Biochemist: How does the starting minibinder sit on its target, the alphaproteobacterial flagellar biosynthesis regulator FlaF?

The target sequence is: MYNFSYAEAIDDYGRDQRAEEREAMDIVIGQLERAREMGPRSREAIEAIYNTRRLWSFFIDNLAEETNELPVEIRADLISIGIWVIKELERIRRQETDSLDALIEINIIIRDSLAR

The starting binder is: SLEELEEELEDVQRLIDDLREFLEKYGPDGNQDIPSGEIIQELIEALEEIEEELIEEIEEEEAQ

Here is the predicted structure of the unmutated complex.
């Protein structure tokens, strides 16, 4: 029987961490939205790619820790999403794709899941 | 408490809905780098298991 509560996992000390993670995601989402506006070759895109990659590297490390309270299947799937994000950012940097729409939307979805 | 369980269920259901919309919008668009599409589907299935457990806990709480 699974007894994990998503809200309870963020309730204690994790609440401060969730707030910091949400704020960081707000910042990179705004940078990605500006990068979409300015173009993938812009200085704004370089900044957004760098910061978003660093954020998701941090998330992946955190999700991999045994002390993380999320269920193992959820952690594995989120790590896989993070790896996709990092690969997609690299494709944008190499100009192998020019759409930031899916990247922005998945980050918004994850940010909103942290808002609670 | 029952209120907390119901809030958790709503949060899980919202996340599932958002991920399904994401798949619908980007999954069939011919993006050949959609390994994330299969991974998104796996996440949805894992969340659906959590949803079922929350529904059972809510039903047990209401039967009390």
């Amino acid at each position: 029987m699974y007894n994990f509560s998503y809200a309870e996992a963020i309730d204690d000390y994790g609440r401060d961490q969730r707030a910091e993670e949400r704020e960081a995601m707000d910042i990179v989402i705004g940078q990605l939205e500006r990068a979409r506006e300015m173009g993938p070759r812009s200085r704004e895109a370089i900044e957004a790619i760098y910061n978003t990659r660093r954020l998701w590297s941090f998330f992946i490390d955190n999700l991999a820790e045994e002390t993380n309270e999320l269920p193992v299947e959820i952690r594995a799937d989120l790590i896989s999403i993070g790896i996709w994000v990092i690969k997609e950012l690299e494709r944008i940097r190499r100009q192998e794709t020019d759409s930031l729409d899916a990247l922005i939307e998945i980050n918004i979805i994850i940010r909103d899941s942290l808002a609670r | 408490s029952l209120e907390e369980l119901e809030e958790e269920l709503e949060d899980v259901q919202r996340l599932i809905d958002d991920l399904r919309e994401f798949l619908e919008k980007y999954g069939p668009d011919g993006n050949q780098d959609i390994p994330s599409g299969e991974i998104i589907q796996e996440l949805i299935e894992a969340l659906e298991e959590i949803e079922e457990e929350l529904i059972e806990e809510i039903e047990e709480e209401e039967a009390q």

Structural biologist: It lays two helices against FlaF. The first covers the target's Ile109 and its neighbours, the second runs along target residues Ile74 to Trp84, and the connecting loop also meets Trp84. All structures and binding effects here are computed predictions, not measurements.

Biochemist: What does Tyr26→Lys do in the binder's first helix?

Structural biologist: Predicted affinity falls sharply. Tyr26 rests against the target's Asp101, Ala102 and Glu105, hydrogen bonding to the last. The mutant has no reliable pose, suggesting that a positive charge cannot replace the ring, even beside acidic residues.

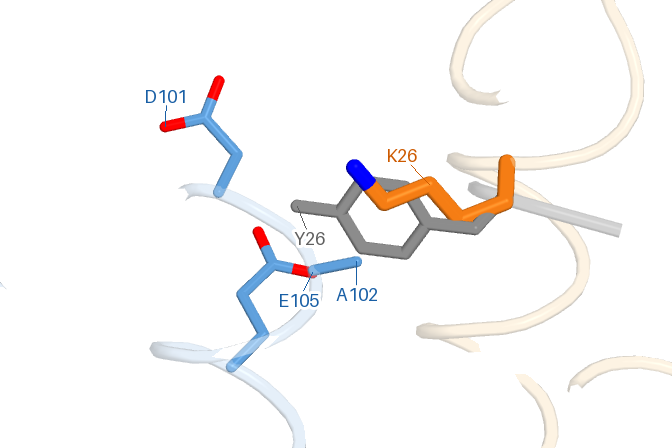
Tyr26→Lys, with the old side chain gray, the new one orange, and target residues Asp101, Ala102 and Glu105 blue. Here and below, any dashes link polar atoms that lie close in one sampled model; the description keeps to bonds found in a majority of the models.

Biochemist: What about Glu8→Ile with Asp18→Trp?

Structural biologist: Predicted affinity falls. Binder Glu8 touches the target's Ser5, near the target's own Glu8, while binder Asp18 leans on target Ile109. Despite removing a possible repulsion, the pair leaves the pose uncertain, and neither substitution can be blamed alone.

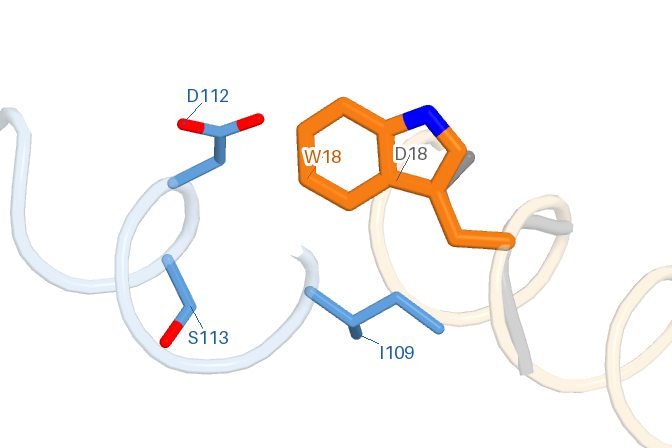
Asp18→Trp beside target Ile109, Asp112 and Ser113.

Biochemist: And Asp11→Trp with Ile39→Arg?

Structural biologist: There is a large fall in predicted affinity. Asp11 forms a salt bridge with target Arg116, and Ile39, on the second helix, touches target Ser80. No dependable pose remains, perhaps because the bridge is lost, a charge enters a packed site, or both.

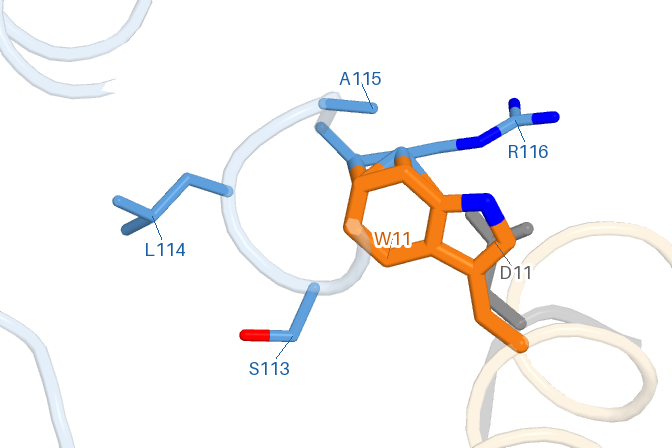
Asp11→Trp beside target Ser113, Leu114, Ala115 and Arg116.

Biochemist: How does Leu15→Gln fare?

Structural biologist: Predicted affinity falls steeply. Leu15 sits against target Ser113, and the mutant cannot be placed with confidence. Glutamine's polar amide may be costly to bury at this first-helix position.

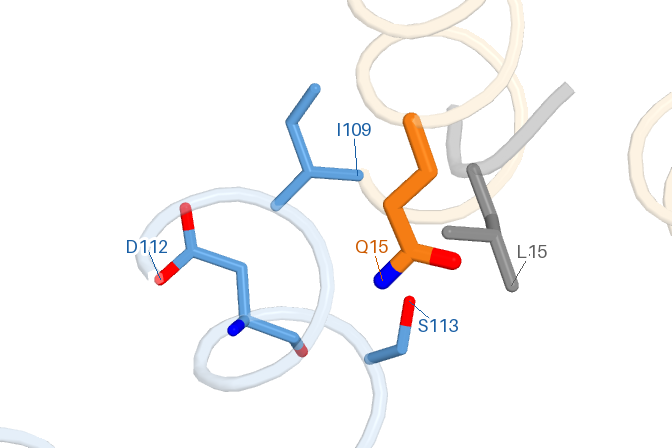
Leu15→Gln near target Ile109, Asp112 and Ser113.

Biochemist: What about Leu43→Val in the second helix?

Structural biologist: Predicted affinity falls a long way. Leu43 contacts target Ile74 and Asp77, with a backbone hydrogen bond to the latter. Valine is shorter and less suited to helices, either of which could explain why the pose becomes unreliable.

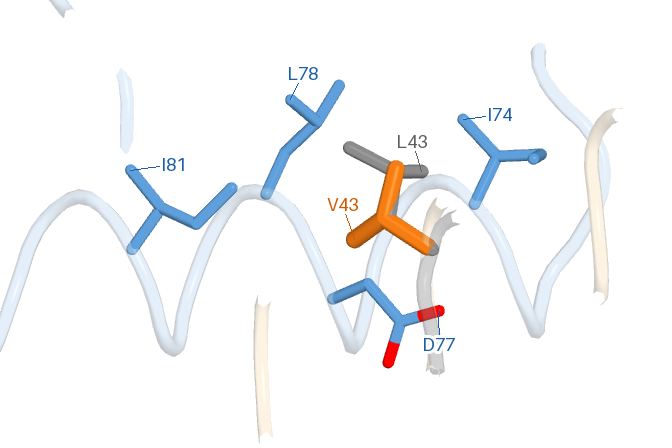
Leu43→Val laid onto the earlier design's pose, with target Ile74, Asp77, Leu78 and Ile81.

Biochemist: And Tyr26→Leu together with Ile39→Met?

Structural biologist: Predicted affinity falls heavily, and no clear pose emerges. Leucine lacks the ring and hydroxyl that tyrosine offers target Glu105, though the methionine, replacing a contact with target Ser80, may contribute too.

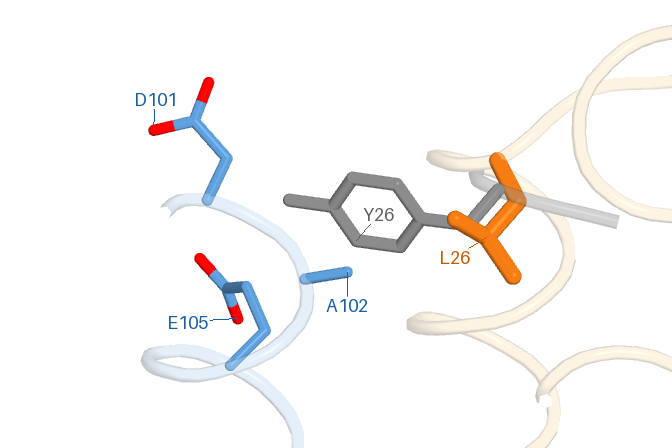
Tyr26→Leu beside target Asp101, Ala102 and Glu105.

Biochemist: What does Lys25→Arg do?

Structural biologist: Predicted affinity holds about level, so the starting design remains the running best. Lys25 forms a salt bridge with target Glu105, whereas arginine finds no lasting partner. That bridge seems to contribute little.

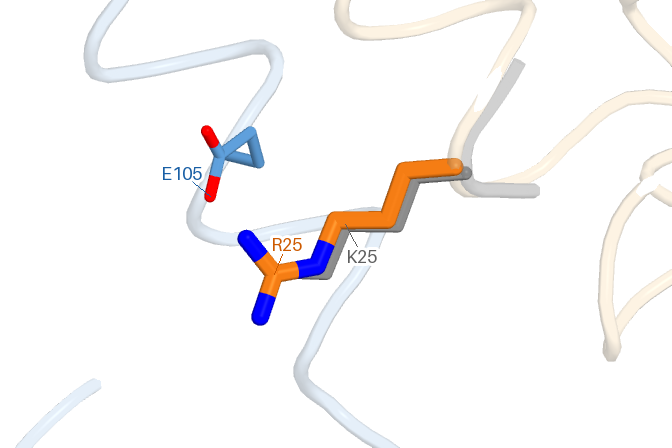
Lys25→Arg near target Glu105.

Biochemist: And Asp33→His, in the loop?

Structural biologist: Predicted affinity rises, making this the running best. Asp33 has a backbone hydrogen bond to target Trp84 but lies near the target's negative Glu88. Histidine makes no persistent contact here, while binder Ile34 now settles against Trp84. Relieved repulsion and that new packing are both plausible causes.

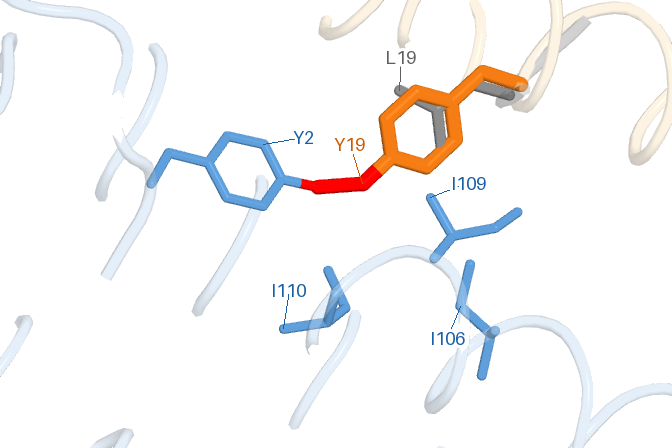
Leu19→Tyr near target Tyr2, Ile106, Ile109 and Ile110.

Biochemist: Before carrying that forward, how does Leu19→Tyr compare with the starting design?

Structural biologist: Predicted affinity falls for that mutant, which precedes Asp33→His. Leu19 meets target Ile109, and tyrosine leaves the pose in doubt. Its larger, polar-tipped ring may fit this hydrophobic spot poorly. Only Asp33→His is carried forward.

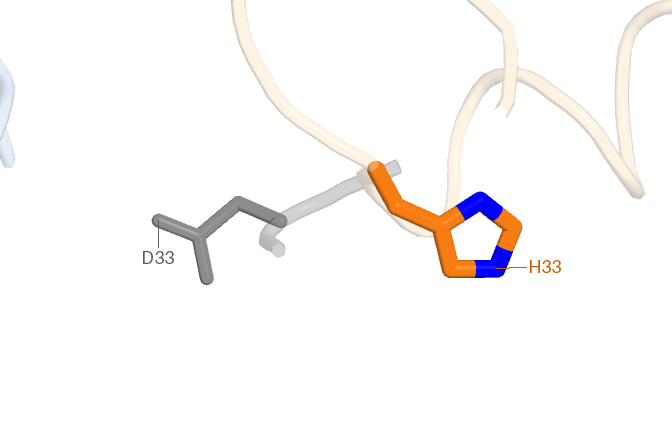
Asp33→His, with the old binder laid onto the new pose and no target residue near enough to draw.

Biochemist: What does Ser36→Leu do on that background?

Structural biologist: Predicted affinity rises, and Leu36 joins His33 in the running best. Both serine and leucine touch target Trp84 from the start of the second helix, but leucine offers the ring more nonpolar surface. That probably outweighs the loss of binder Ile34's contact with it.

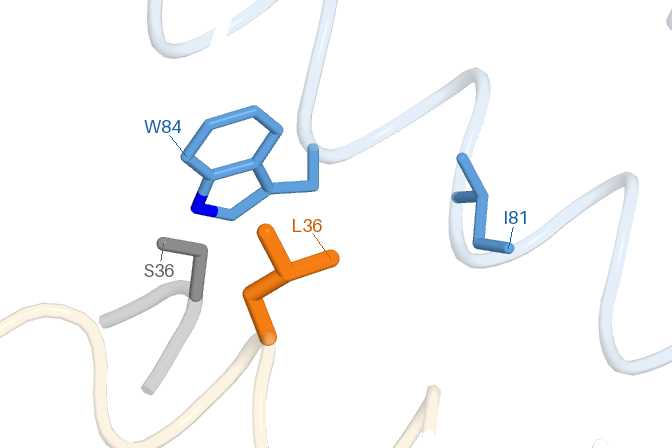
Ser36→Leu beside target Ile81 and Trp84.

Biochemist: How about Glu53→Ala?

Structural biologist: Predicted affinity hardly moves, and the substitution is not kept. Neither side chain engages the target consistently from this far along the second helix.

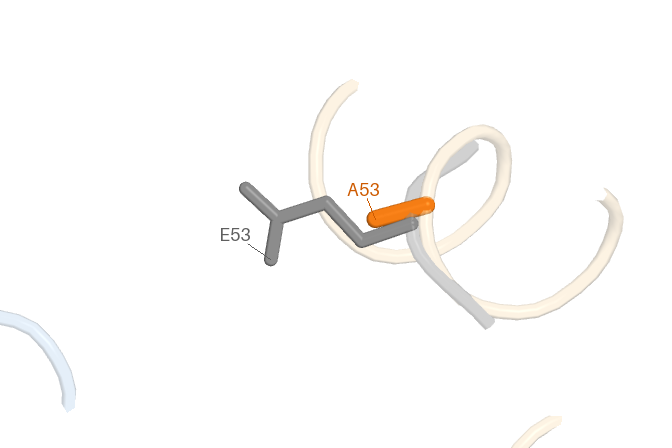
Glu53→Ala, with no target residue near enough to draw.

Biochemist: And Tyr26→Ala?

Structural biologist: Predicted affinity falls sharply, with no trustworthy pose. A methyl group presumably cannot cover target Asp101, Ala102 and Glu105 as tyrosine does. The lysine and leucine mutants are also consistent with a need for that ring.

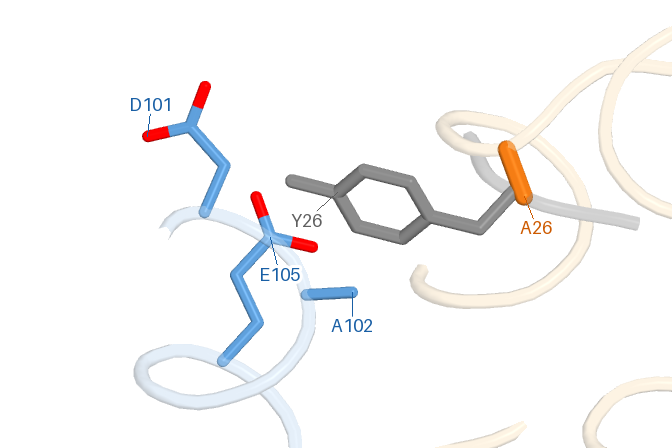
Tyr26→Ala beside target Asp101, Ala102 and Glu105.

Biochemist: What comes of Ala46→Leu?

Structural biologist: Predicted affinity is essentially unchanged, so alanine stays. Leucine keeps the contact with target Ile74 and adds Glu73, while binder Glu42 meets target Asp77. However, binder Leu47 and Ile50 lose target Ile74 and Pro71 respectively, so gains and losses may cancel.

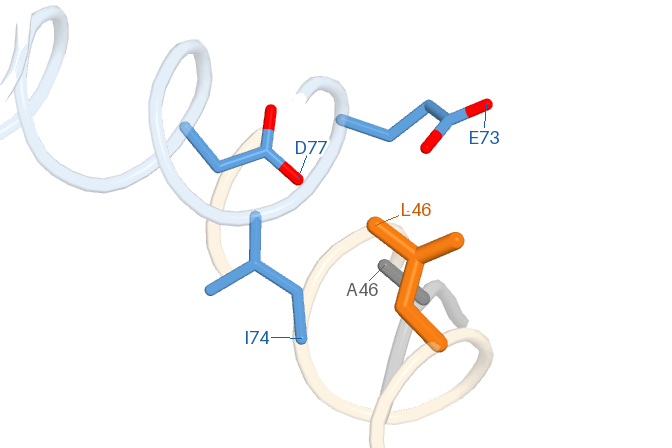
Ala46→Leu beside target Glu73, Ile74 and Asp77.

Biochemist: And Phe22→Gly with Leu43→Tyr?

Structural biologist: Predicted affinity falls greatly. Phe22 spans target Ala102, Glu105, Ile106 and Ile109, whereas glycine only grazes Glu105. Tyr43 adds target Leu78 and Ile81 to leucine's partners, but binder Ile40, Ala46 and Ile50 lose contacts. Removing the phenylalanine is a likely cause, though the pair does not isolate it.

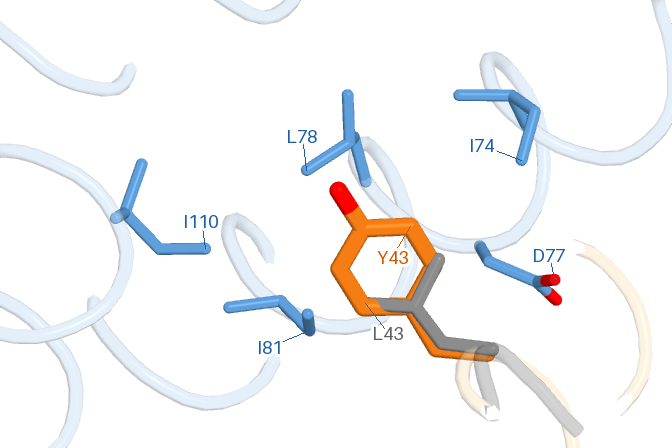
Leu43→Tyr among target Ile74, Asp77, Leu78, Ile81 and Ile110.

Biochemist: What about Leu15→Phe with Glu42→Asn?

Structural biologist: Predicted affinity rises, and both enter the running best. Where Leu15 meets target Ser113, phenylalanine also reaches Ile109 and Ile110. Asn42 only brushes target Asp77 but removes a negative charge beside it, and binder Ile34 returns to target Trp84. Broader packing, reduced repulsion or both could be responsible.

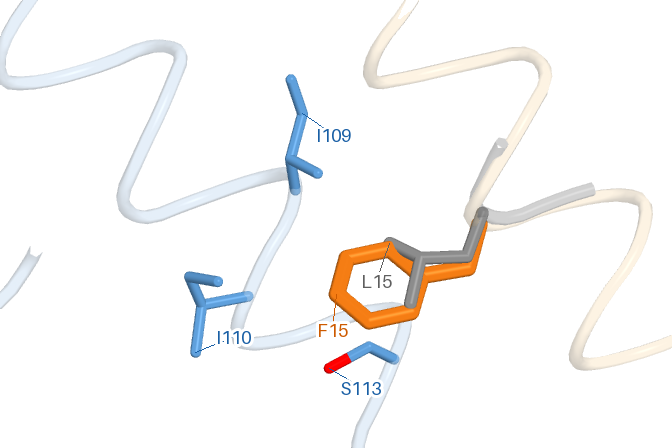
Leu15→Phe beside target Ile109, Ile110 and Ser113.

Biochemist: And Asn42→Ser?

Structural biologist: Predicted affinity stays much the same, so Asn42 remains. Serine turns a glancing contact with target Asp77 into a hydrogen bond, which may merely replace one with water.

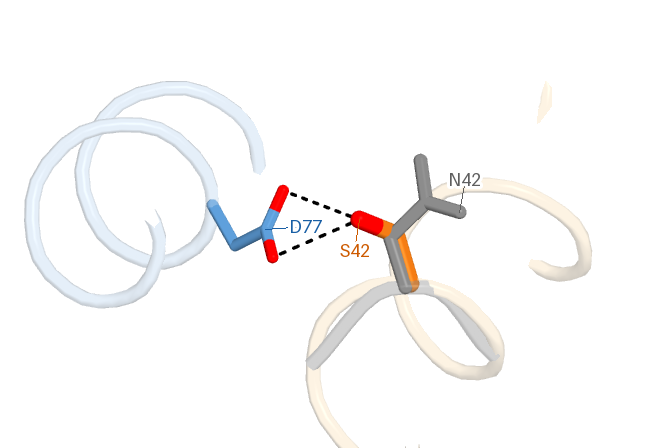
Asn42→Ser near target Asp77.

Biochemist: What does Ile50→Val do?

Structural biologist: There is little change in predicted affinity, and Ile50 is retained. Isoleucine rests on target Pro71 and Ile74, which the shorter valine only skims, so this edge of the interface appears tolerant.

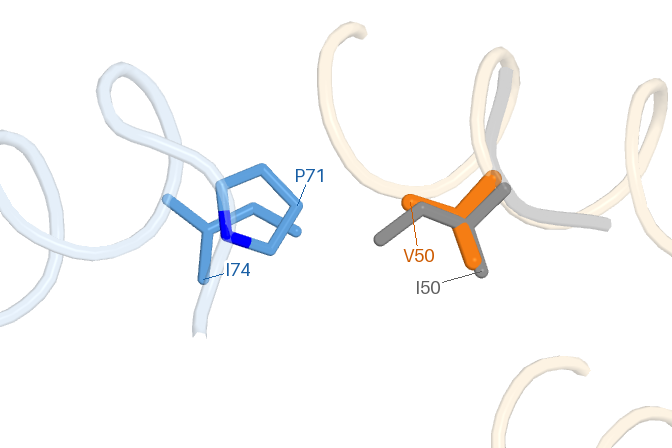
Ile50→Val near target Pro71 and Ile74.

Biochemist: Which design is best overall?

Structural biologist: The one carrying Leu15→Phe, Asp33→His, Ser36→Leu and Glu42→Asn. Its predicted affinity is far above the starting design's, and its interface is confidently modelled, with binder His33 now hydrogen bonding to target Arg91.

Its sequence is: SLEELEEELEDVQRFIDDLREFLEKYGPDGNQHIPLGEIIQNLIEALEEIEEELIEEIEEEEAQ

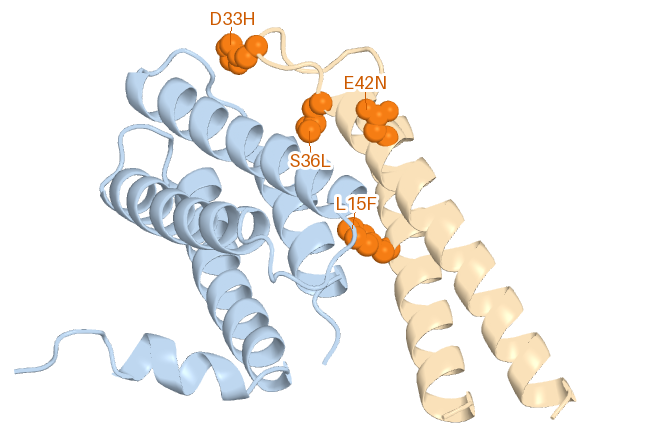
The final complex, with the target pale blue, the binder pale orange and side chains that differ from the start as orange spheres.

Biochemist: So what does FlaF want from a binder?

Structural biologist: The predictions favor aromatic and hydrophobic coverage from both helices. On the first, binder Phe15, Leu19 and Phe22 surround target Ile109, while binder Tyr26 covers target Asp101, Ala102 and Glu105. On the second, they favor leucine at 36 against target Trp84 and at 43 against target Ile74 and Asp77. Uncharged residues seem to suit binder positions 33 and 42, near the target's acidic side chains, although the benefit at 42 is not separated from that at 15.

They disfavor replacing binder Tyr26, or placing glutamine at 15, tyrosine at 19 or valine at 43. Binder positions 25, 46, 50 and 53 tolerate the substitutions tried, with no clear predicted gain.